Researcher: A phenylalanine in a loop, flanked by aspartates, marks this site on a carboxypeptidase-like protein from Marinilabiliaceae. The target sequence is: MKTFVLSIALVTFSFINTFAGTENPGEPAAVNTCISGIIIDQNTGEALTGVEVKLNGSETKTYTDFDGKFVFNQVKPGKYSVEANIISYQPIVRSVSVNPNELHALNLQLNNVGEE

The starting design is a helical minibinder of 92 residues: SEEEAEVEAFAAGLRGQLEEHREAFRSSRLRRRFIRQRVRQIERKPEDRSERLKEVMREIYEEFIPGAGEEFERFYQEEKRRIERERAAAAQ

Here is the predicted structure of the unmutated complex.
């Protein structure tokens, strides 16, 4: 009867060995952490979809979802700037110090640009 | 010009958002919610600018899903009229 299940297990085992074979002693797969957050209109409290969020220390970017949420995965410890920008709102920049044992959840509030 | 730069940045950001959330965008229910908020964002701009941004949105939505441009036009007009009614009510 089958199974390609054994083949899948071998692939995952090799993947783990690849990490172990290339790392310095003690380089942990557990250095992965994340920066997450929600972005809202400061005046109305509305979640803002489609906000471009840049993590300037790692040269990555993401976009907020329908609930105004964003996530940066696999962020190494260090100092970063989170920059949020979308049409009709003033851009914001927020400094974040990323530590391995802490949650990094941000609440960003953007002010709309008055057009008169 | 600043207007050209703004429109170009908007287009790039809209494409990026749709690429990142492509599977959610395939849902017509979620697409409606997405469009509605984006319309409110561009309607804060003066009319000539919001008309330019509307055309960009229509073209990009059609690129991602055939027929989404027509769907967008319908939702855009609906939401714009809602915004106008809200503004009129607030001004009383």
């Amino acid at each position: 009867m089958k199974t390609f299940v054994l083949s899948i297990a071998l692939v995952t085992f090799s993947f783990i060995n690849t990490f172990a074979g290339t790392e310095n002693p003690g380089e942990p797969a557990a250095v992965n952490t994340c920066i997450s957050g929600i972005i809202i209109d400061q005046n109305t409290g509305e979640a803002l979809t489609g906000v471009e969020v840049k993590l300037n220390g790692s040269e990555t970017k993401t976009y907020t979802d329908f609930d105004g949420k964003f996530v940066f995965n696999q962020v190494k410890p260090g100092k970063y700037s989170v920059e949020a920008n979308i049409i009709s709102y003033q851009p914001i920049v927020r400094s974040v110090s990323v530590n391995p044992n802490e949650l990094h959840a941000l609440n960003l509030q953007l002010n709309n640009v008055g057009e008169e | 010009s600043e207007e050209e730069a703004e429109v170009e940045a908007f287009a790039a950001g809209l494409r990026g958002q749709l690429e990142e959330h492509r599977e959610a965008f395939r849902s017509s229910r979620l697409r409606r919610r997405f469009i509605r908020q984006r319309v409110r964002q561009i309607e804060r701009k003066p009319e000539d600018r919001s008309e330019r941004l509307k055309e960009v949105m229509r073209e990009i939505y059609e690129e991602f899903i055939p027929g989404a441009g027509e769907e967008f036009e319908r939702f855009y007009q609906e939401e714009k009229r809602r915004i106008e009614r809200e503004r009129a009510a607030a001004a009383q």

How is each mutant judged?

Modeller: It is compared with the best design so far, which it replaces only if superior. Structures and outcomes alike are computed, so each verdict comes from a prediction model's scoring of the interface and not from an experiment.

Researcher: Binder K45, in the loop after helix 2, rests against target I87 and forms a salt bridge with target E115. What does K45->E do?

Modeller: It brings a large predicted loss, and the binder can no longer be placed reliably. Reversing the charge probably turns attraction to target E115 into repulsion.

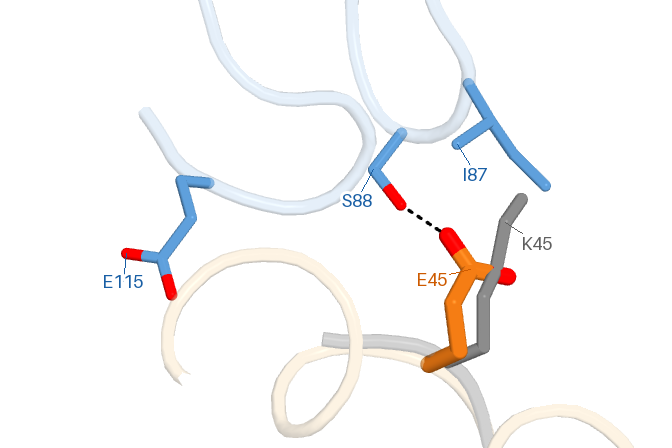
K45->E is shown with the old side chain in gray, the new one in orange, and target I87, S88 and E115 in blue. The close-ups each come from a single predicted structure, whose polar contacts are dashed; the discussion ignores those that don't recur across predictions.

Researcher: G13, in the binder's first helix, only grazes target Y63. How does G13->A fare?

Modeller: It is predicted to be tolerated, with essentially no change, and is not kept. Alanine also just brushes target Y63, so the added methyl group seems to find little to grip.

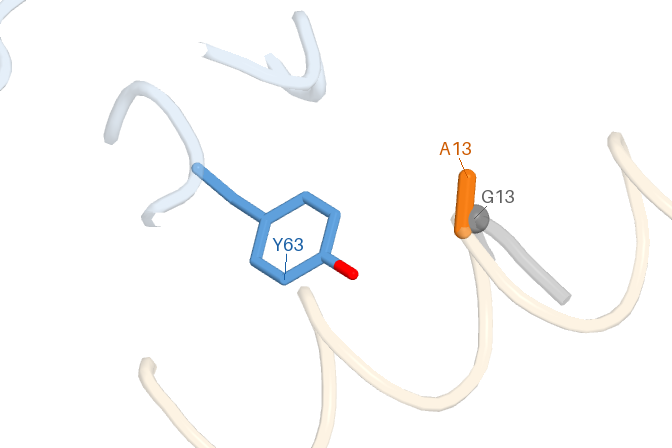
G13->A is shown beside target Y63.

Researcher: Binder Q37, in helix 2, hydrogen bonds to the backbone of target A47 and T49 and lies against T49. What about Q37->N?

Modeller: Predicted affinity decreases. Asparagine keeps the bond to target A47 and the packing against T49, but loses the T49 backbone bond. Shorter by a methylene, it probably cannot span both backbone sites.

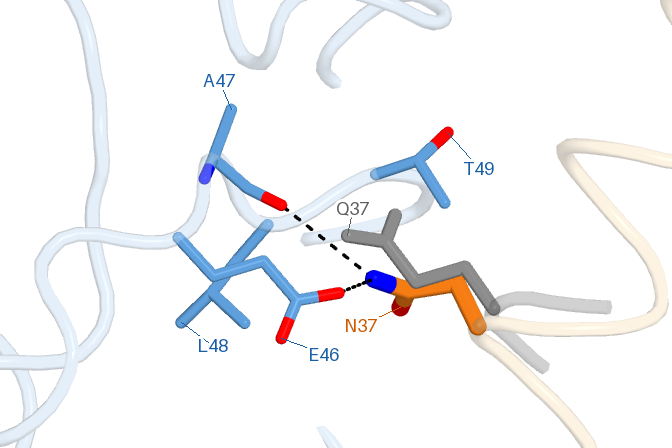
Q37->N appears with target E46, A47, L48 and T49.

Researcher: G16 in binder helix 1 makes only glancing contact with target Y63. What happens with G16->M?

Modeller: That is predicted to be severely damaging, and no dependable complex emerges. There may be no room for a long side chain here, though the contacts alone don't establish that.

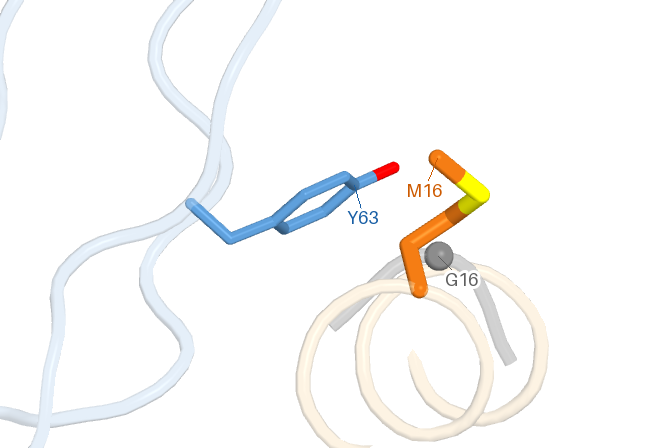
G16->M is drawn next to target Y63.

Researcher: Binder R38, on helix 2, lightly brushes target G50 and I86. How does R38->Q compare?

Modeller: It is inferior by the score. Glutamine only skims target T49, and binder Q41 loses its hydrogen bond to that residue's backbone. Arginine may help indirectly, by supporting its neighbours or offering positive charge to an acidic site.

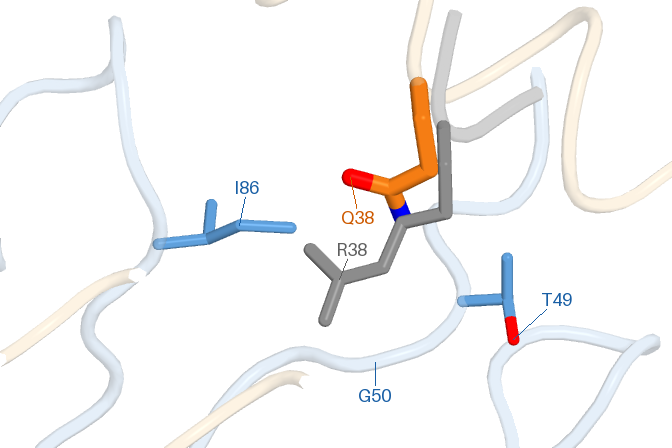
R38->Q is shown with target T49, G50 and I86.

Researcher: On the same helix, binder R33 forms a salt bridge with target D67. What follows from R33->N?

Modeller: A large predicted loss follows, with the binding arrangement left uncertain. Asparagine is short and neutral, so it presumably cannot replace an ion pair that this design leans on.

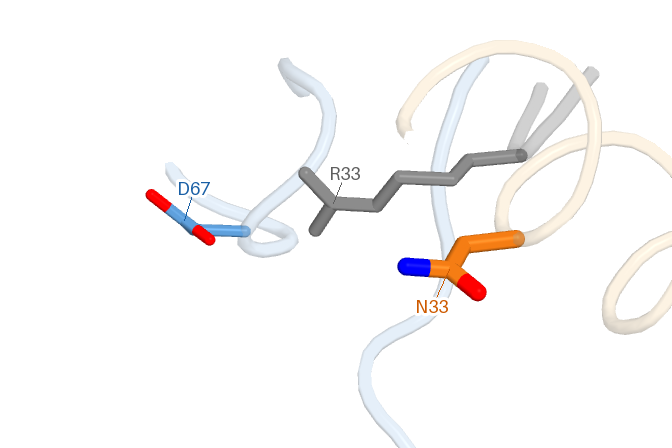
R33->N appears alongside target D67.

Researcher: F10 in binder helix 1 sits against target I87. And F10->W?

Modeller: Predicted affinity decreases sharply, and the model finds no convincing placement. Tryptophan is also aromatic, but its larger ring may not fit where several binder side chains gather around target I87.

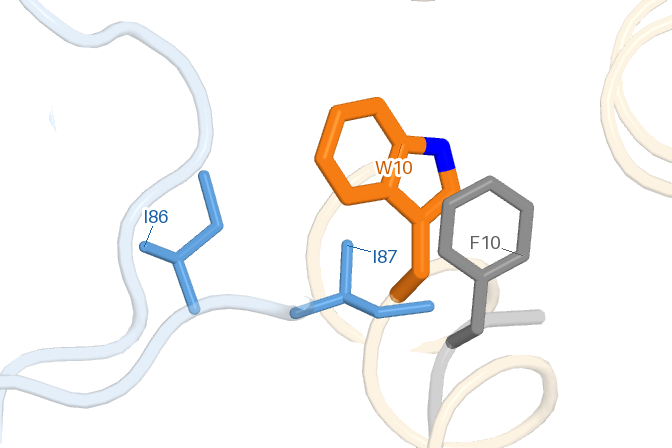
F10->W is drawn with target I86 and I87.

Researcher: Back at binder K45, which touches target I87 and pairs with E115, what does K45->P give?

Modeller: The mutant is far inferior by the score and has no reliable docked structure. Proline removes the charge and restricts the backbone, and either could upset this loop.

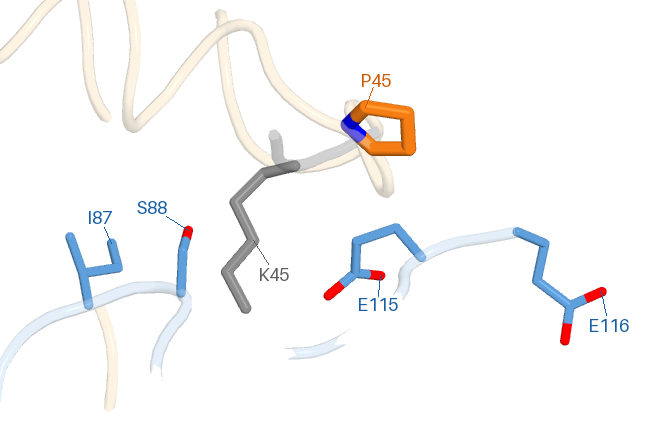
K45->P is laid onto the earlier design's pose, near target I87, S88, E115 and E116.

Researcher: Binder Q41, in helix 2, hydrogen bonds to the target T49 backbone and contacts target I86, while its own backbone bonds to target S88. What about Q41->F?

Modeller: It is predicted to be highly damaging, leaving no trustworthy complex to inspect. A phenyl ring cannot make the side-chain hydrogen bond and may be too bulky between these target loops.

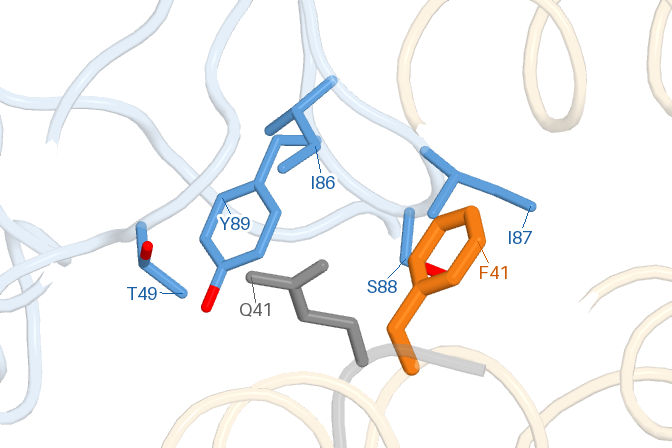
Q41->F is overlaid on the earlier design's pose, with target T49, I86, I87, S88 and Y89.

Researcher: Binder R38 has just those faint contacts with target G50 and I86. How does R38->E do?

Modeller: The predicted loss is large, and the binder's position becomes uncertain. Neutral glutamine hurts and negative glutamate hurts more, which suggests that charge matters here even with little direct contact.

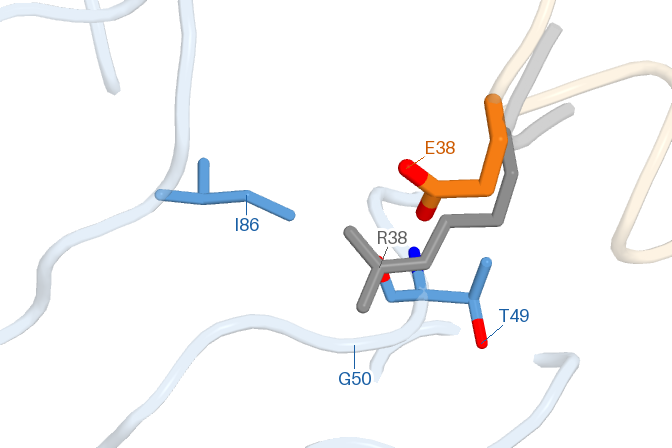
R38->E is placed on the earlier design's pose, beside target T49, G50 and I86.

Researcher: What if K45->H replaces the binder lysine that meets target I87 and E115?

Modeller: Predicted affinity decreases. Histidine trades those contacts for a hydrogen bond to target S88, and binder Q41 loses its bond to the target T49 backbone. Together with glutamate and proline, this points to a preference for a long, positive side chain.

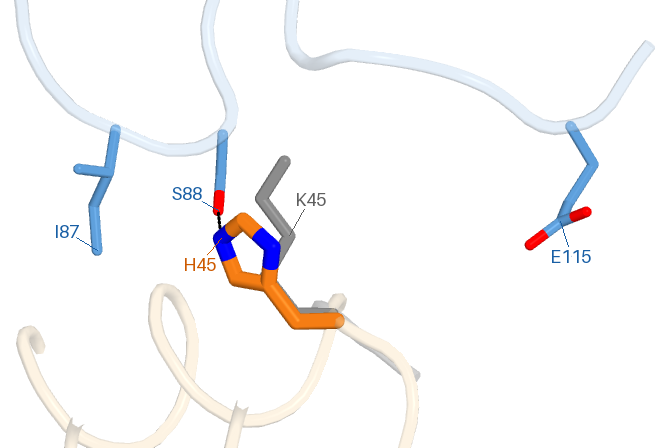
K45->H is shown with target I87, S88 and E115.

Researcher: E6, early in binder helix 1, leans on target I87. What is the effect of E6->D?

Modeller: It is far inferior by the score, with no well-defined complex. The charge is unchanged, so the cause may be aspartate's shorter reach or its poorer fit in a helix. The starting design is still the best design so far.

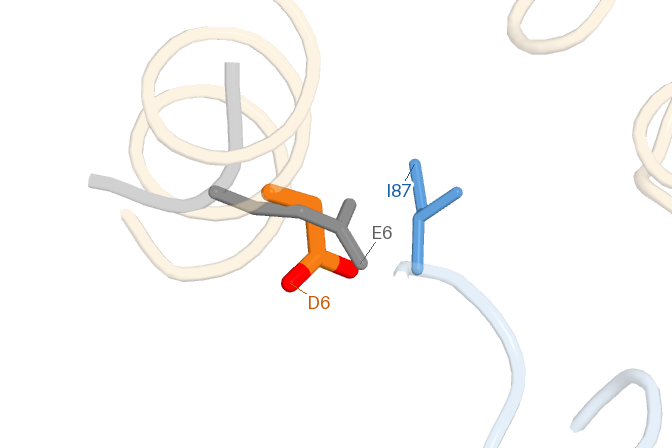
E6->D appears beside target I87.

Researcher: Binder Q17, in helix 1, hydrogen bonds to target T49 and lies against target G50 and Y63. What does Q17->F do?

Modeller: It gives a large predicted gain and is carried forward. The ring nestles against target T49, G50, Y63 and F66, the loop phenylalanine. Binder Q41 gains packing with target I87 and Y89 but gives up its T49 backbone bond. Binder R33 loses its salt bridge to target D67, and binder Q37 its packing against target T49. Covering this partly aromatic patch with a nonpolar ring probably outweighs those losses.

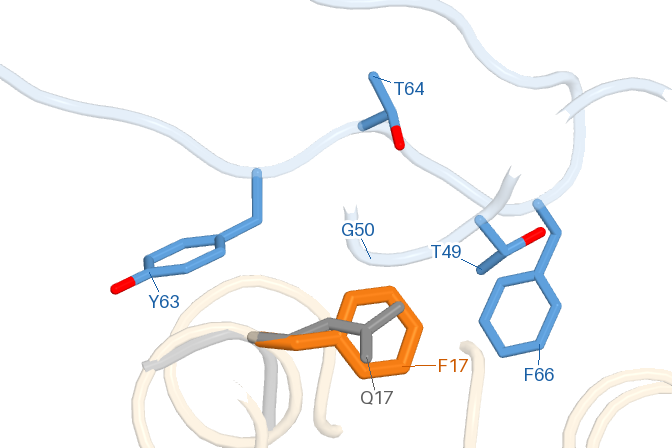
Q17->F is drawn among target T49, G50, Y63, T64 and F66.

Researcher: In that design, F34 on binder helix 2 contacts target T49. How does F34->L fare?

Modeller: Predicted affinity decreases steeply, and the mutant has no credible docking. Leucine is still hydrophobic, so the ring's size and flat shape probably matter, either at the interface or in bracing the binder's helices.

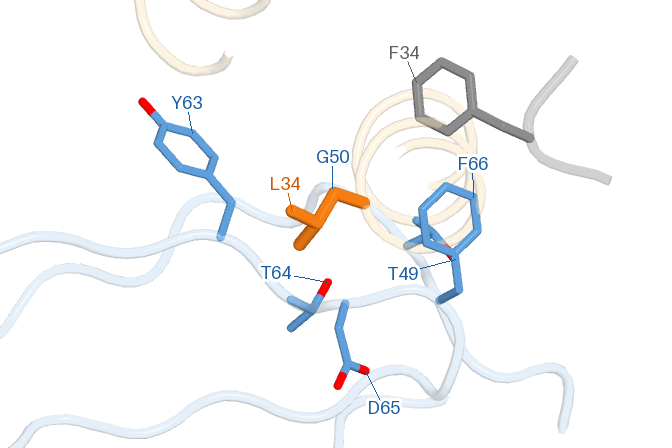
F34->L is laid onto the earlier design's pose, with target residues including T49, G50, Y63 and F66.

Researcher: Binder Q37 now hydrogen bonds to target E46 and the backbone of A47 and T49, and it lies against target E46 and L48. What about Q37->R?

Modeller: That mutation is predicted to be very damaging. Arginine bonds to target T49 and the A47 backbone, but loses the E46 and L48 contacts and the T49 backbone bond. Binder R44 gains a salt bridge with target E115, while binder Q41 loses its packing with target Y89. Arginine is probably too large to match glutamine's fit along this loop.

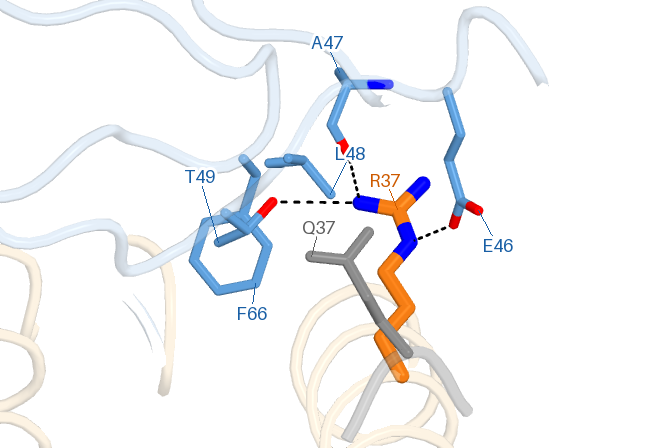
Q37->R appears with target E46, A47, L48, T49 and F66.

Researcher: Binder F17 touches target T49, G50, Y63 and F66. What happens with F17->Y?

Modeller: There is a large predicted loss, and the binder cannot be positioned with confidence. The only addition is a hydroxyl, which may clash or be buried without a hydrogen-bond partner.

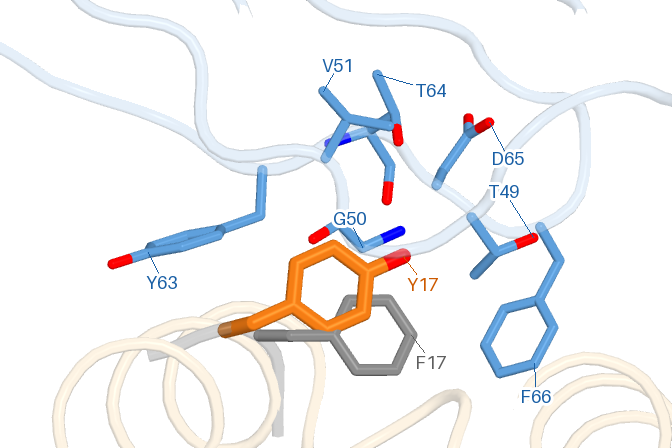
F17->Y is overlaid on the earlier design's pose, with target residues including T49, G50, V51, Y63 and F66.

Researcher: And Q37->K, replacing the binder glutamine that engages target E46 through T49?

Modeller: It is inferior by the score. Lysine forms a salt bridge with target E46, keeps the A47 backbone bond and touches T49, but lacks the T49 backbone bond and L48 contact. Packing is also lost between binder F34 and target T49, and between binder Q41 and target I87. The new ion pair apparently cannot make up the difference.

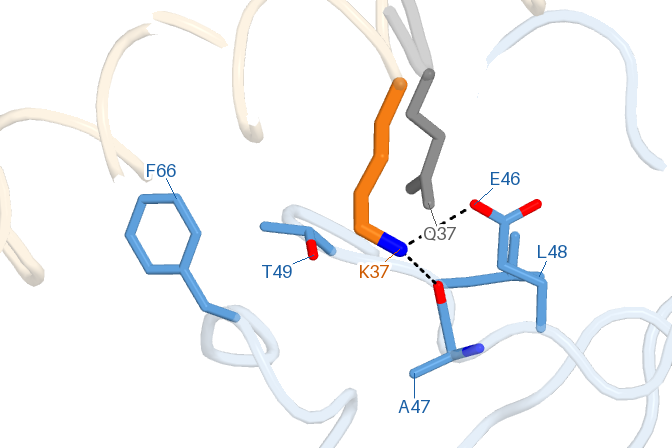
Q37->K is shown near target E46, A47, L48, T49 and F66.

Researcher: Binder L30, in helix 2, rests on target F66. How does L30->N compare?

Modeller: It is predicted to be advantageous and joins F17 in the best design so far. Asparagine still contacts target F66, and binder R33 regains its salt bridge with target D67. Binder E20 and H21 add packing against target Y63 and T64, respectively, while binder F34 loses its contact with target T49. A smaller, polar residue may let the neighbouring side chains settle more favorably.

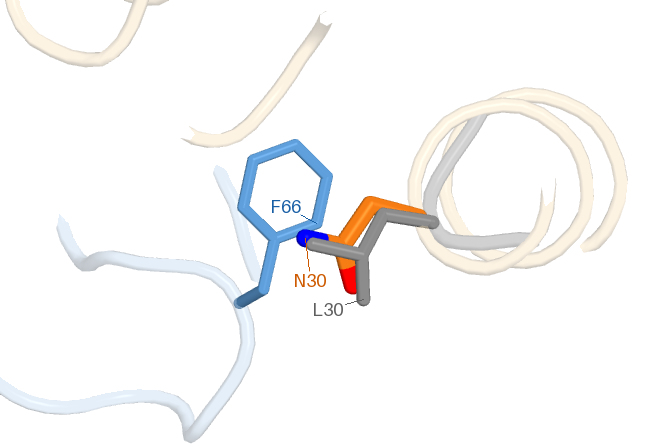
L30->N is drawn beside target F66.

Researcher: Binder Q37 still bonds to target E46 and the A47 and T49 backbone, and touches E46 and L48. What does Q37->L give?

Modeller: Predicted affinity decreases, so glutamine stays. Leucine lies against target L48 and T49 without hydrogen bonding, and binder R38 loses a bond it has been making to the target T49 backbone. Every replacement tried for Q37 drops its own bond to that backbone, suggesting that both its length and its amide matter.

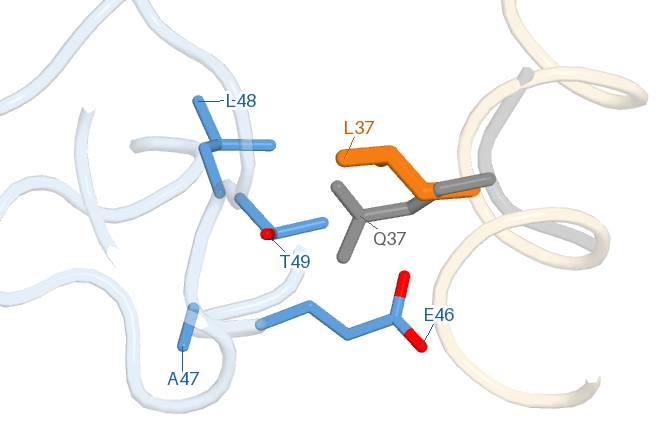
Q37->L appears with target E46, A47, L48 and T49.

Researcher: Which design is best overall?

Modeller: The one carrying Q17->F and L30->N, which is far superior to the start by the score and has a confidently predicted interface. Its sequence is: SEEEAEVEAFAAGLRGFLEEHREAFRSSRNRRRFIRQRVRQIERKPEDRSERLKEVMREIYEEFIPGAGEEFERFYQEEKRRIERERAAAAQ

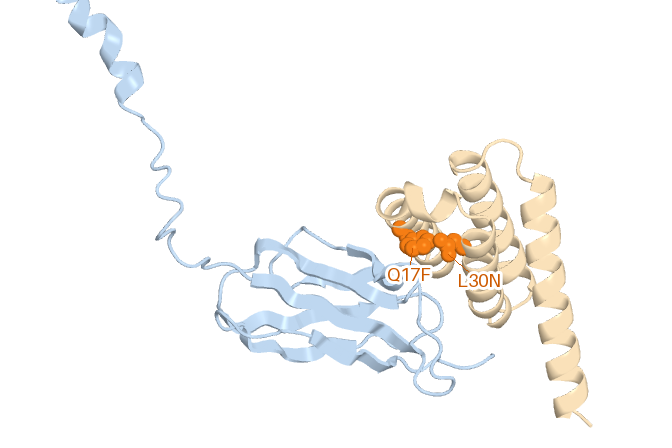
The whole final complex has the target in pale blue and the binder in pale orange, with the side chains changed by Q17->F and L30->N as orange spheres.

Researcher: So what does this target want from a binder?

Modeller: The predictions favor phenylalanine at binder position 17, against target G50, Y63 and F66. Binder A24, F25, N30 and R33 also surround target F66, with asparagine preferred to leucine at 30 and the arginine reaching target D67. Binder E20 and H21 hydrogen bond to the target strand at Y63, though neither is varied here.

Along the target loops, the predictions favor glutamine at binder 37, bonding to target E46 and the A47 and T49 backbone, and glutamine at binder 41, against target I86, I87 and Y89. Binder F10, K45 and L53 cover target I87. Long, positive side chains suit binder positions 33, 38 and 45, and binder E6 and F34 look worth keeping although they lie outside the final contacts.

The predictions disfavor acidic residues at binder 38 or 45, the bulkier replacements at 10, 16 and 41, and a hydroxyl on the ring at 17. Even conservative swaps such as E6->D and F34->L bring large predicted losses, so exact size and shape appear to matter as well as chemical class.